# Nanobody interface review: an Actinomycetes nucleotidyl transferase domain

The target is a polymerase nucleotidyl transferase domain-containing protein from Actinomycetes bacterium.

Target sequence: MDAAIVVGLQKAKAAFPGADLIVFGSQARGSLRPGSDLDVCALFPTLTKDAFELAYDVSTEIHRHLDLALDVVVCDRQQFNARSQETWTLEYQIRAEGVIV

Starting nanobody, numbered sequentially along the chain: QVQLQESGGGLVQPGGSLRLSCAASGSNFEKLPYGWYRQAPGKQRELVAAILSLGARIYADSVKGRFTISRDNAKNTVYLQMNSLKPEDTAVYYCTARDTTTKETYWGQGTQVTVSS

The predicted pose of the binder on its target:
């Protein structure tokens, strides 16, 4: 994964204490094609406000540091841990291939 | 103030597709983030997808890779393309627009999506 992407995401993560940003999809697999989105899971210990507001805040902060097309998924840690046990879930895919920033 | 009208719901078989449309009227269509929420019987309303004014897209984990949100500024319309539909996607789908500064949320009346054999 591009070093500028890692640095930009680390800067964005600093605004969200206790959260992890996890890159998944084509960037995580190293199979990025031109025009592909950056897929990010924002994993919070608990959702302290509406998922839309959290995703909006995360997306906005990432865009302060990176000029890339962006898709964001927001999860709480308990739900992520439970759902990542099932092979058919997105959380399983993120656990298996995701790059924690 | 923004007014929202959903369309495109209906009955579809598992594995099928539907495209929901949300026609927006009022000022500042291009400047607002838009979203789709859904509510299944006996469940709380949940965010499905959203598209921000700068183009970032947000998806619930359960729909990522199957649903795509988009907007057409020339038609003042937001779309939700729903592919690979499952029975658990059965719900009333609501279009929303949100002023994140004032935290006001504008809601459509909803459109029913039913995924059943």

No affinity has been measured here, and every structure and outcome is a computed prediction.

## The CDR loops along the target's helix and strand

Trial 1 makes three CDR2 swaps in the starting design, the first reference: Leu52 to Tyr, Arg57 to Lys and Tyr59 to His. The result is a predicted loss. In the reference, Leu52 rests on the target's helical Phe52 and Tyr56. Arg57 forms salt bridges to target Asp37 and Asp71 and backbone hydrogen bonds to Leu70 and Val72, while Tyr59 lies on target Asp71 and also bonds to the Val72 backbone. The variant cannot be placed reliably, and no single swap can be blamed.

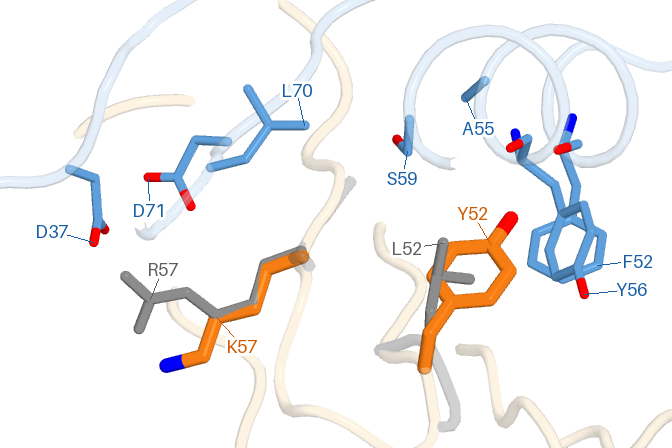
Leu52 to Tyr and Arg57 to Lys, overlaid on the earlier pose near target Phe52, Tyr56, Asp37 and Asp71, with old side chains gray, new ones orange and target residues blue. Only one of the repeated predictions is pictured each time, with dashes for its possible hydrogen bonds; the discussion ignores those that don't recur across predictions.

Trial 2, Ala56 to Gly in CDR2, brings a large predicted loss. The alanine sits against target Leu70, and without it the binding mode is uncertain. Glycine removes a methyl group and may loosen the backbone beside the strand pairing.

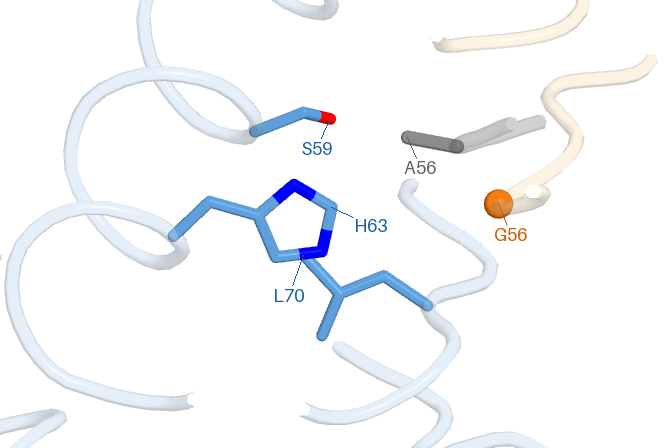
Ala56 to Gly, with target Ser59, His63 and Leu70.

Trial 3 swaps Pro33 to Ala in CDR1, for a predicted loss. Proline only grazes target Phe52 and Tyr56, so its contacts hardly explain why the variant has no dependable pose.

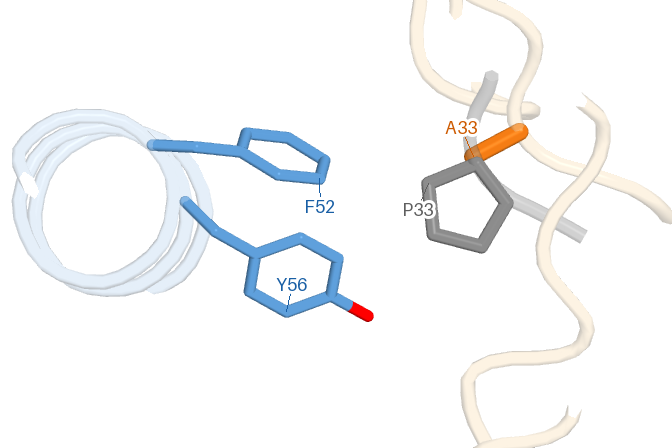
Pro33 to Ala, with target Phe52 and Tyr56.

In trial 4, Arg98 to Leu in CDR3 leaves predicted binding about level. Arginine lies on target Phe52 and pairs with Glu53, whereas leucine meets target His63 and Arg64. Binder Leu52 also leaves target Phe52, suggesting that the nanobody sits differently. The swap is not kept.

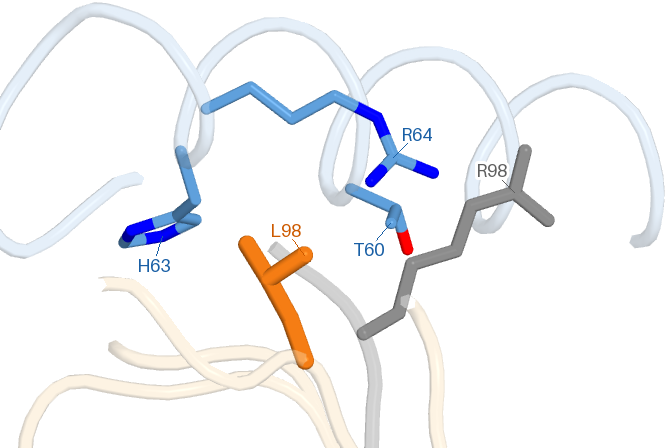
Arg98 to Leu, with the old binder overlaid on the new pose near target Thr60, His63 and Arg64.

Trial 5, Tyr59 to Ile, gives a predicted loss. Tyrosine's packing on target Asp71 and backbone bond to Val72 give way to an unresolved interface. A branched aliphatic side chain may fit this strand edge less well than a flat ring.

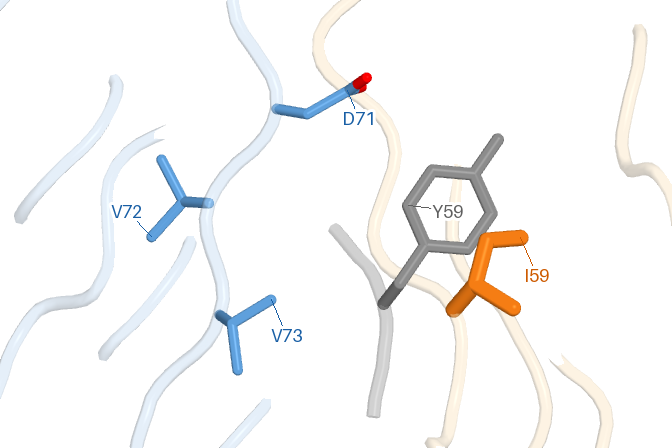
Tyr59 to Ile, with target Asp71, Val72 and Val73.

Trial 6 tries Ala56 to His, and the predicted loss is large. No convincing complex emerges, perhaps because the ring crowds target Leu70. Since glycine also fails, this design seems to need a side chain that is present but small.

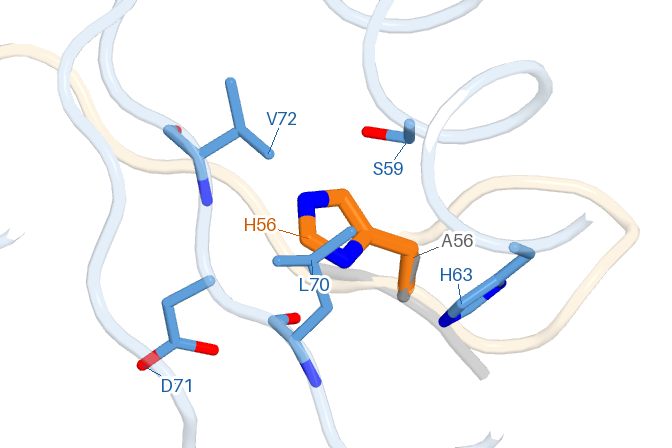
Ala56 to His, overlaid on the earlier pose near target Ser59, His63 and Leu70.

## Around target Phe52 and the Asp67 loop

Trial 7 combines Gly55 to Arg and Ile58 to Val in CDR2 with Arg98 to Tyr, for a large predicted gain. Gly55 has no lasting contact, but arginine lies along target Asp67, Leu68 and Ala69, forms a salt bridge with Asp67 and bonds through its backbone to Leu70. Val58 meets target Val72, where isoleucine touches target Phe52 and Ala55. Tyr98 trades the Glu53 salt bridge for packing across target Phe52, Glu53 and Tyr56, though binder Tyr59 loses its backbone bond.

Both the charge pairing and the aromatic packing are plausible contributors, but the trial cannot separate them. All three swaps enter the reference.

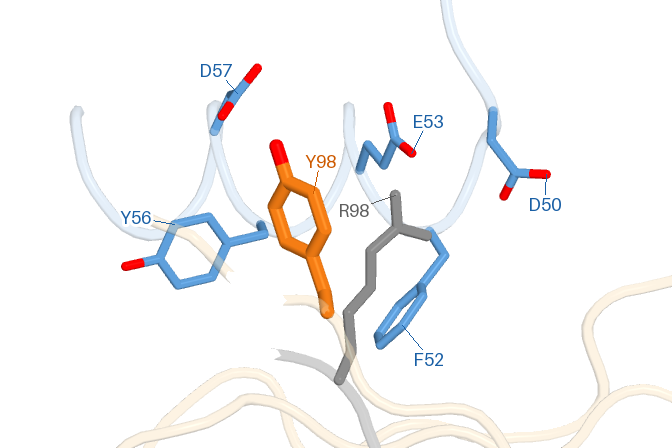
Arg98 to Tyr, with target Phe52, Glu53 and Tyr56.

Trial 8, Pro33 to Gly, produces a large predicted loss. Proline now packs against target Phe52 and Tyr56, and the glycine variant finds no settled position. Lost nonpolar surface and a more flexible CDR1 could both contribute.

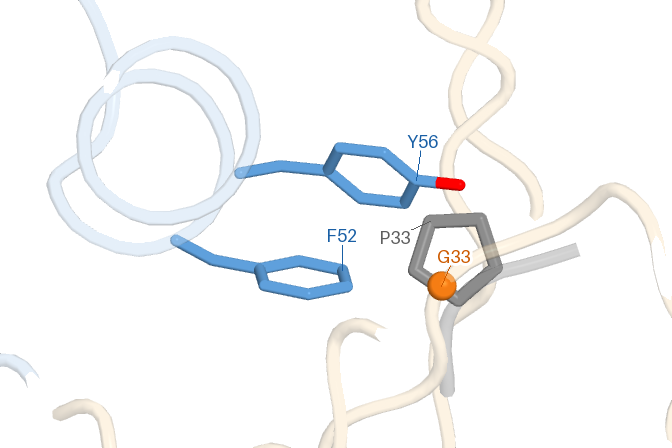
Pro33 to Gly, with target Phe52 and Tyr56.

Trial 9 swaps Tyr98 to Asp, also a large predicted loss. A short, charged side chain replaces the ring covering target Phe52 and Tyr56, and the pose becomes unreliable. Repulsion from target Glu53 probably adds to the cost.

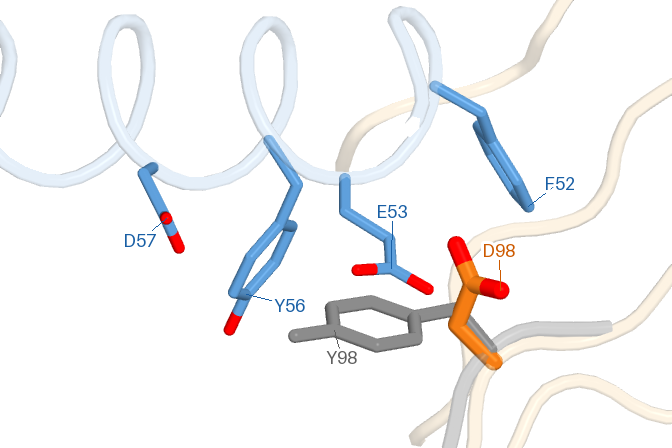
Tyr98 to Asp, overlaid on the earlier pose near target Phe52, Glu53, Tyr56 and Asp57.

With Tyr98 to Val, trial 10 shows a large predicted loss. Valine still touches target Phe52 but reaches neither Glu53 nor Tyr56. Binder Tyr59 regains its backbone bond to target Val72, which does not compensate. Taken with aspartate, this suggests that position 98 needs size as well as nonpolar surface in this pose.

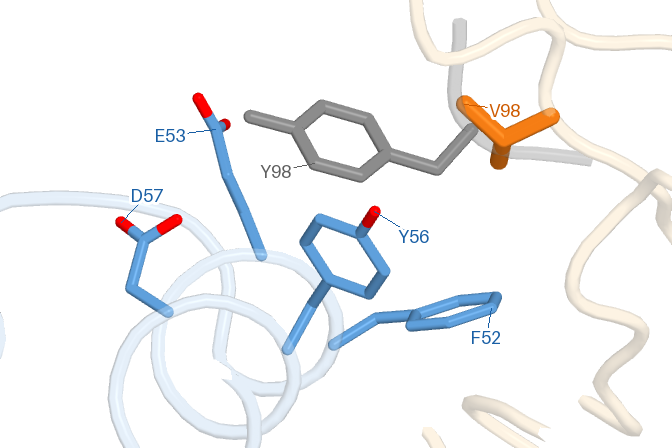
Tyr98 to Val, with target Phe52, Glu53 and Tyr56.

## CDR2 and its surroundings

Trial 11, Leu54 to Pro, yields a predicted gain and becomes the reference. Neither residue holds a contact with the target. Elsewhere, binder Val58 picks up target Ala55 and Tyr59 recovers its bond to Val72, while binder Thr105 loses a hydrogen bond to Glu53. The same shifts occur in trial 10, so they cannot alone explain the gain. Proline may stabilize the CDR2 turn.

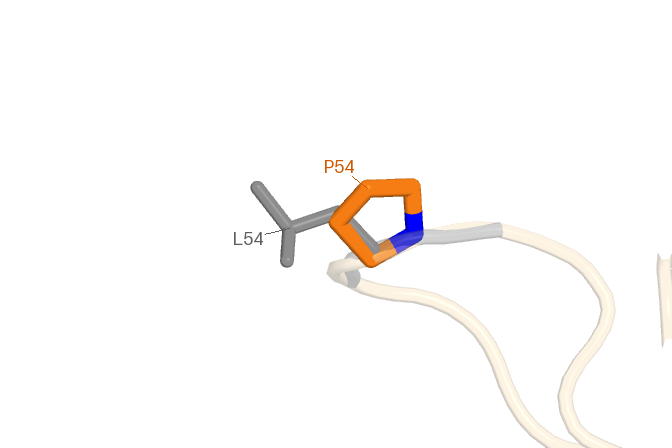
Leu54 to Pro, with no target residue near enough to draw.

Trial 12 changes Ala50 to Leu at the base of CDR2, for a predicted loss. Both residues touch target Phe52, but binder Leu47 now loses target Ala51 and Phe52, and Val58 loses target Ala55. The extra bulk appears to hold its neighbours off the helix.

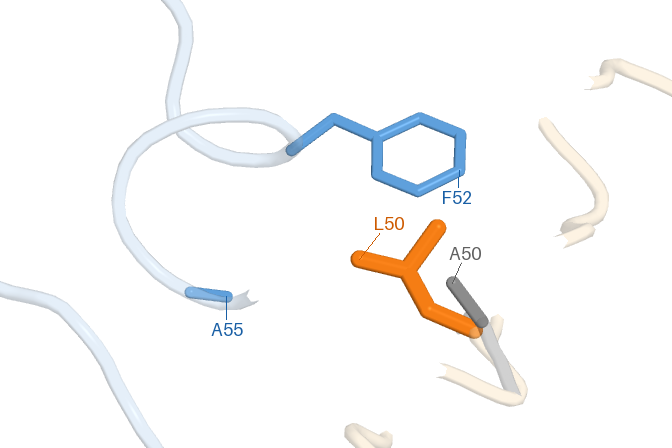
Ala50 to Leu, with target Phe52 and Ala55.

In trial 13, Leu52 to Met registers a predicted loss. Methionine keeps leucine's contacts with target Phe52, Ala55 and Tyr56 and adds Ser59. The contacts do not account for the result, though a more flexible side chain may cost more to hold in place.

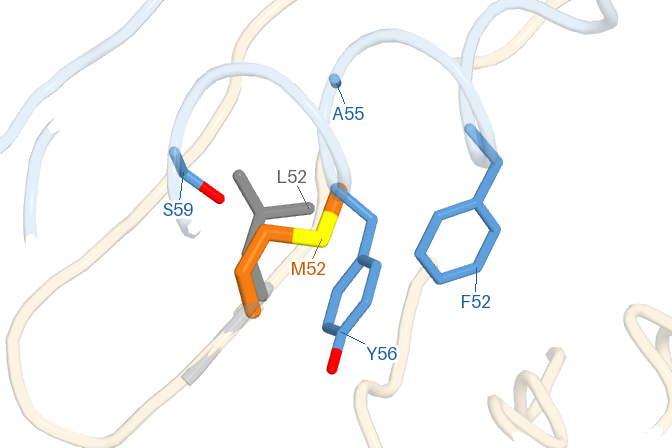
Leu52 to Met, with target Phe52, Ala55, Tyr56 and Ser59.

## CDR1 and the strand edge

Trial 14 joins Pro33 to Ala and Tyr34 to His in CDR1 with Tyr59 to Leu, giving a predicted loss. Ala33 keeps target Phe52 but drops Tyr56, and position 34 only brushes Phe52 either way. Leu59 lacks tyrosine's backbone bond to target Val72, and framework Asp61 loses its salt bridge to target Arg83. Weaker anchoring along the strand is a possible cause.

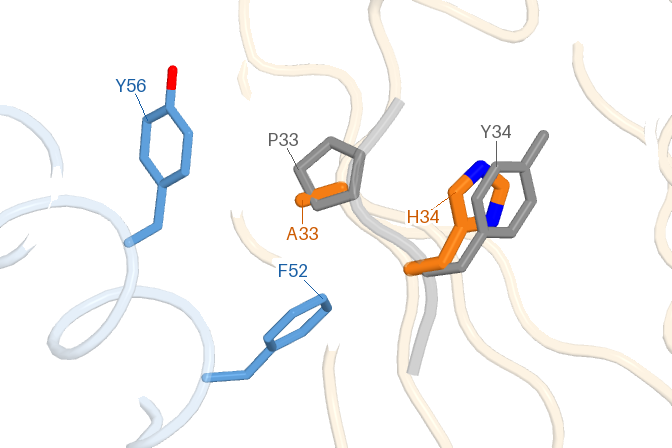
Pro33 to Ala and Tyr34 to His, with target Phe52 and Tyr56.

Trial 15 makes Arg57 to Asn, Tyr59 to Leu and, in CDR3, Thr100 to Arg. A large predicted loss follows. Asn57 preserves the backbone bonds to target Leu70 and Val72, and Arg100 touches target Tyr56 as threonine does. Leu59 again lacks the Val72 bond and only skims Asp71, while framework Lys64 leaves target Phe24. Leu59 is a recurring suspect, but removing a positive charge near the target's aspartates may also matter.

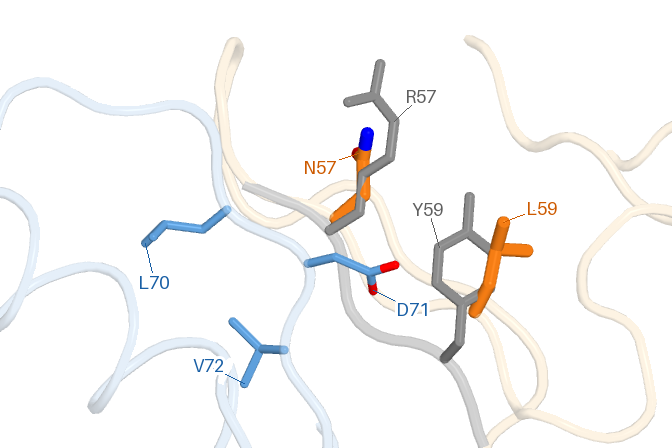
Arg57 to Asn and Tyr59 to Leu, with target Leu70, Asp71 and Val72.

Trial 16 tests Pro33 to Ala alone, and the predicted gain makes it the reference. Alanine retains target Phe52 and gives up Tyr56. Binder Tyr59 gains packing on target Asp71 as framework Tyr37 leaves Phe52, hinting at a small adjustment in fit. The same swap loses in trial 3, so its value depends on the surrounding sequence. It also points to His34, Leu59 or both as the trouble in trial 14.

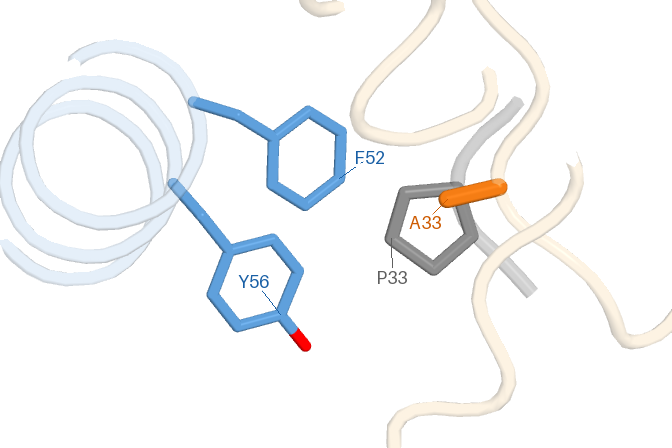
Pro33 to Ala, with target Phe52 and Tyr56.

Trial 17 combines Leu32 to Tyr in CDR1, Ala56 to Gly and Tyr98 to Phe, for a predicted loss. Position 32 makes no persistent contact, and position 56 stays in light touch with target Ser59, His63 and Leu70. Phe98 meets target Phe52, as tyrosine does in this reference. Binder Ala33 loses target Phe52, however, and Tyr37 loses its packing on target Asp50. Gly56 is suspect after trial 2, but its share is unknown.

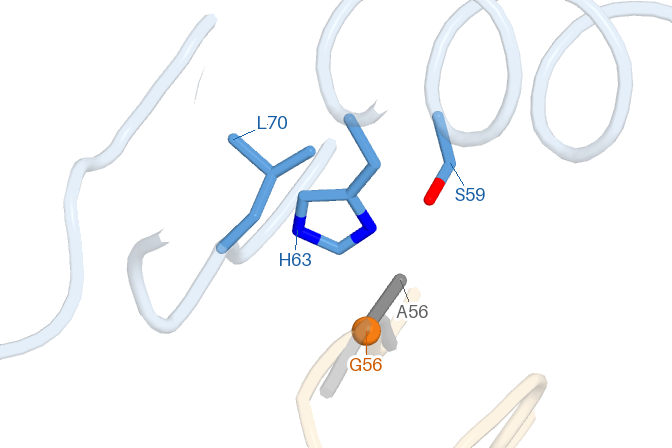
Ala56 to Gly, with target Ser59, His63 and Leu70.

## The whole interface

The best design comes from trial 16 and carries Pro33 to Ala, Leu54 to Pro, Gly55 to Arg, Ile58 to Val and Arg98 to Tyr. It has a confidently modelled interface and a large predicted gain over the start.

Final sequence: QVQLQESGGGLVQPGGSLRLSCAASGSNFEKLAYGWYRQAPGKQRELVAAILSPRARVYADSVKGRFTISRDNAKNTVYLQMNSLKPEDTAVYYCTAYDTTTKETYWGQGTQVTVSS

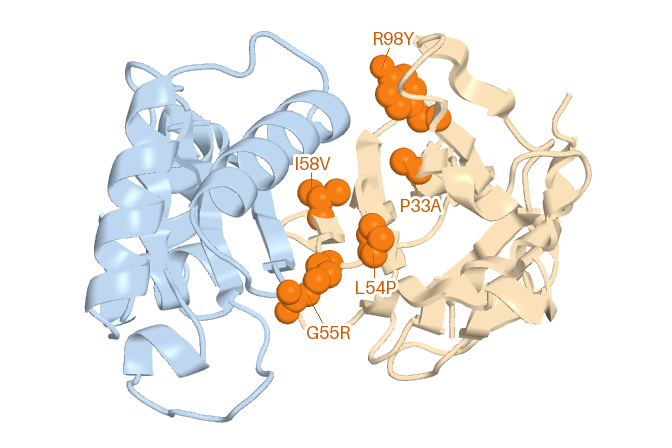
The final complex, with the target pale blue, the binder pale orange and side chains that differ from the start as orange spheres.

The predictions favor a close nonpolar fit around target Phe52, supplied by binder Ala33, Leu47, Ala50, Leu52 and Tyr98. Position 50 does better small, position 52 prefers leucine to methionine, and position 98 prefers tyrosine to valine or aspartate. Alanine at 33 helps only in the later background.

Along the target's Leu70 to Val72 strand, they favor backbone pairing through binder Arg55, Arg57 and Tyr59, with Val58 packing alongside, a small Ala56 and proline in the turn at 54. Complementary charges flank this pairing: binder Arg55 meets target Asp67, Lys64 meets Asp39 and Asp71, and Asp61 meets Arg83. The contribution of each pair remains untested.

The predictions argue against glycine at binder positions 33 and 56, added bulk at 50 and 56, small or acidic side chains at 98, and replacing Tyr59, which accompanies a predicted loss every time it is tried.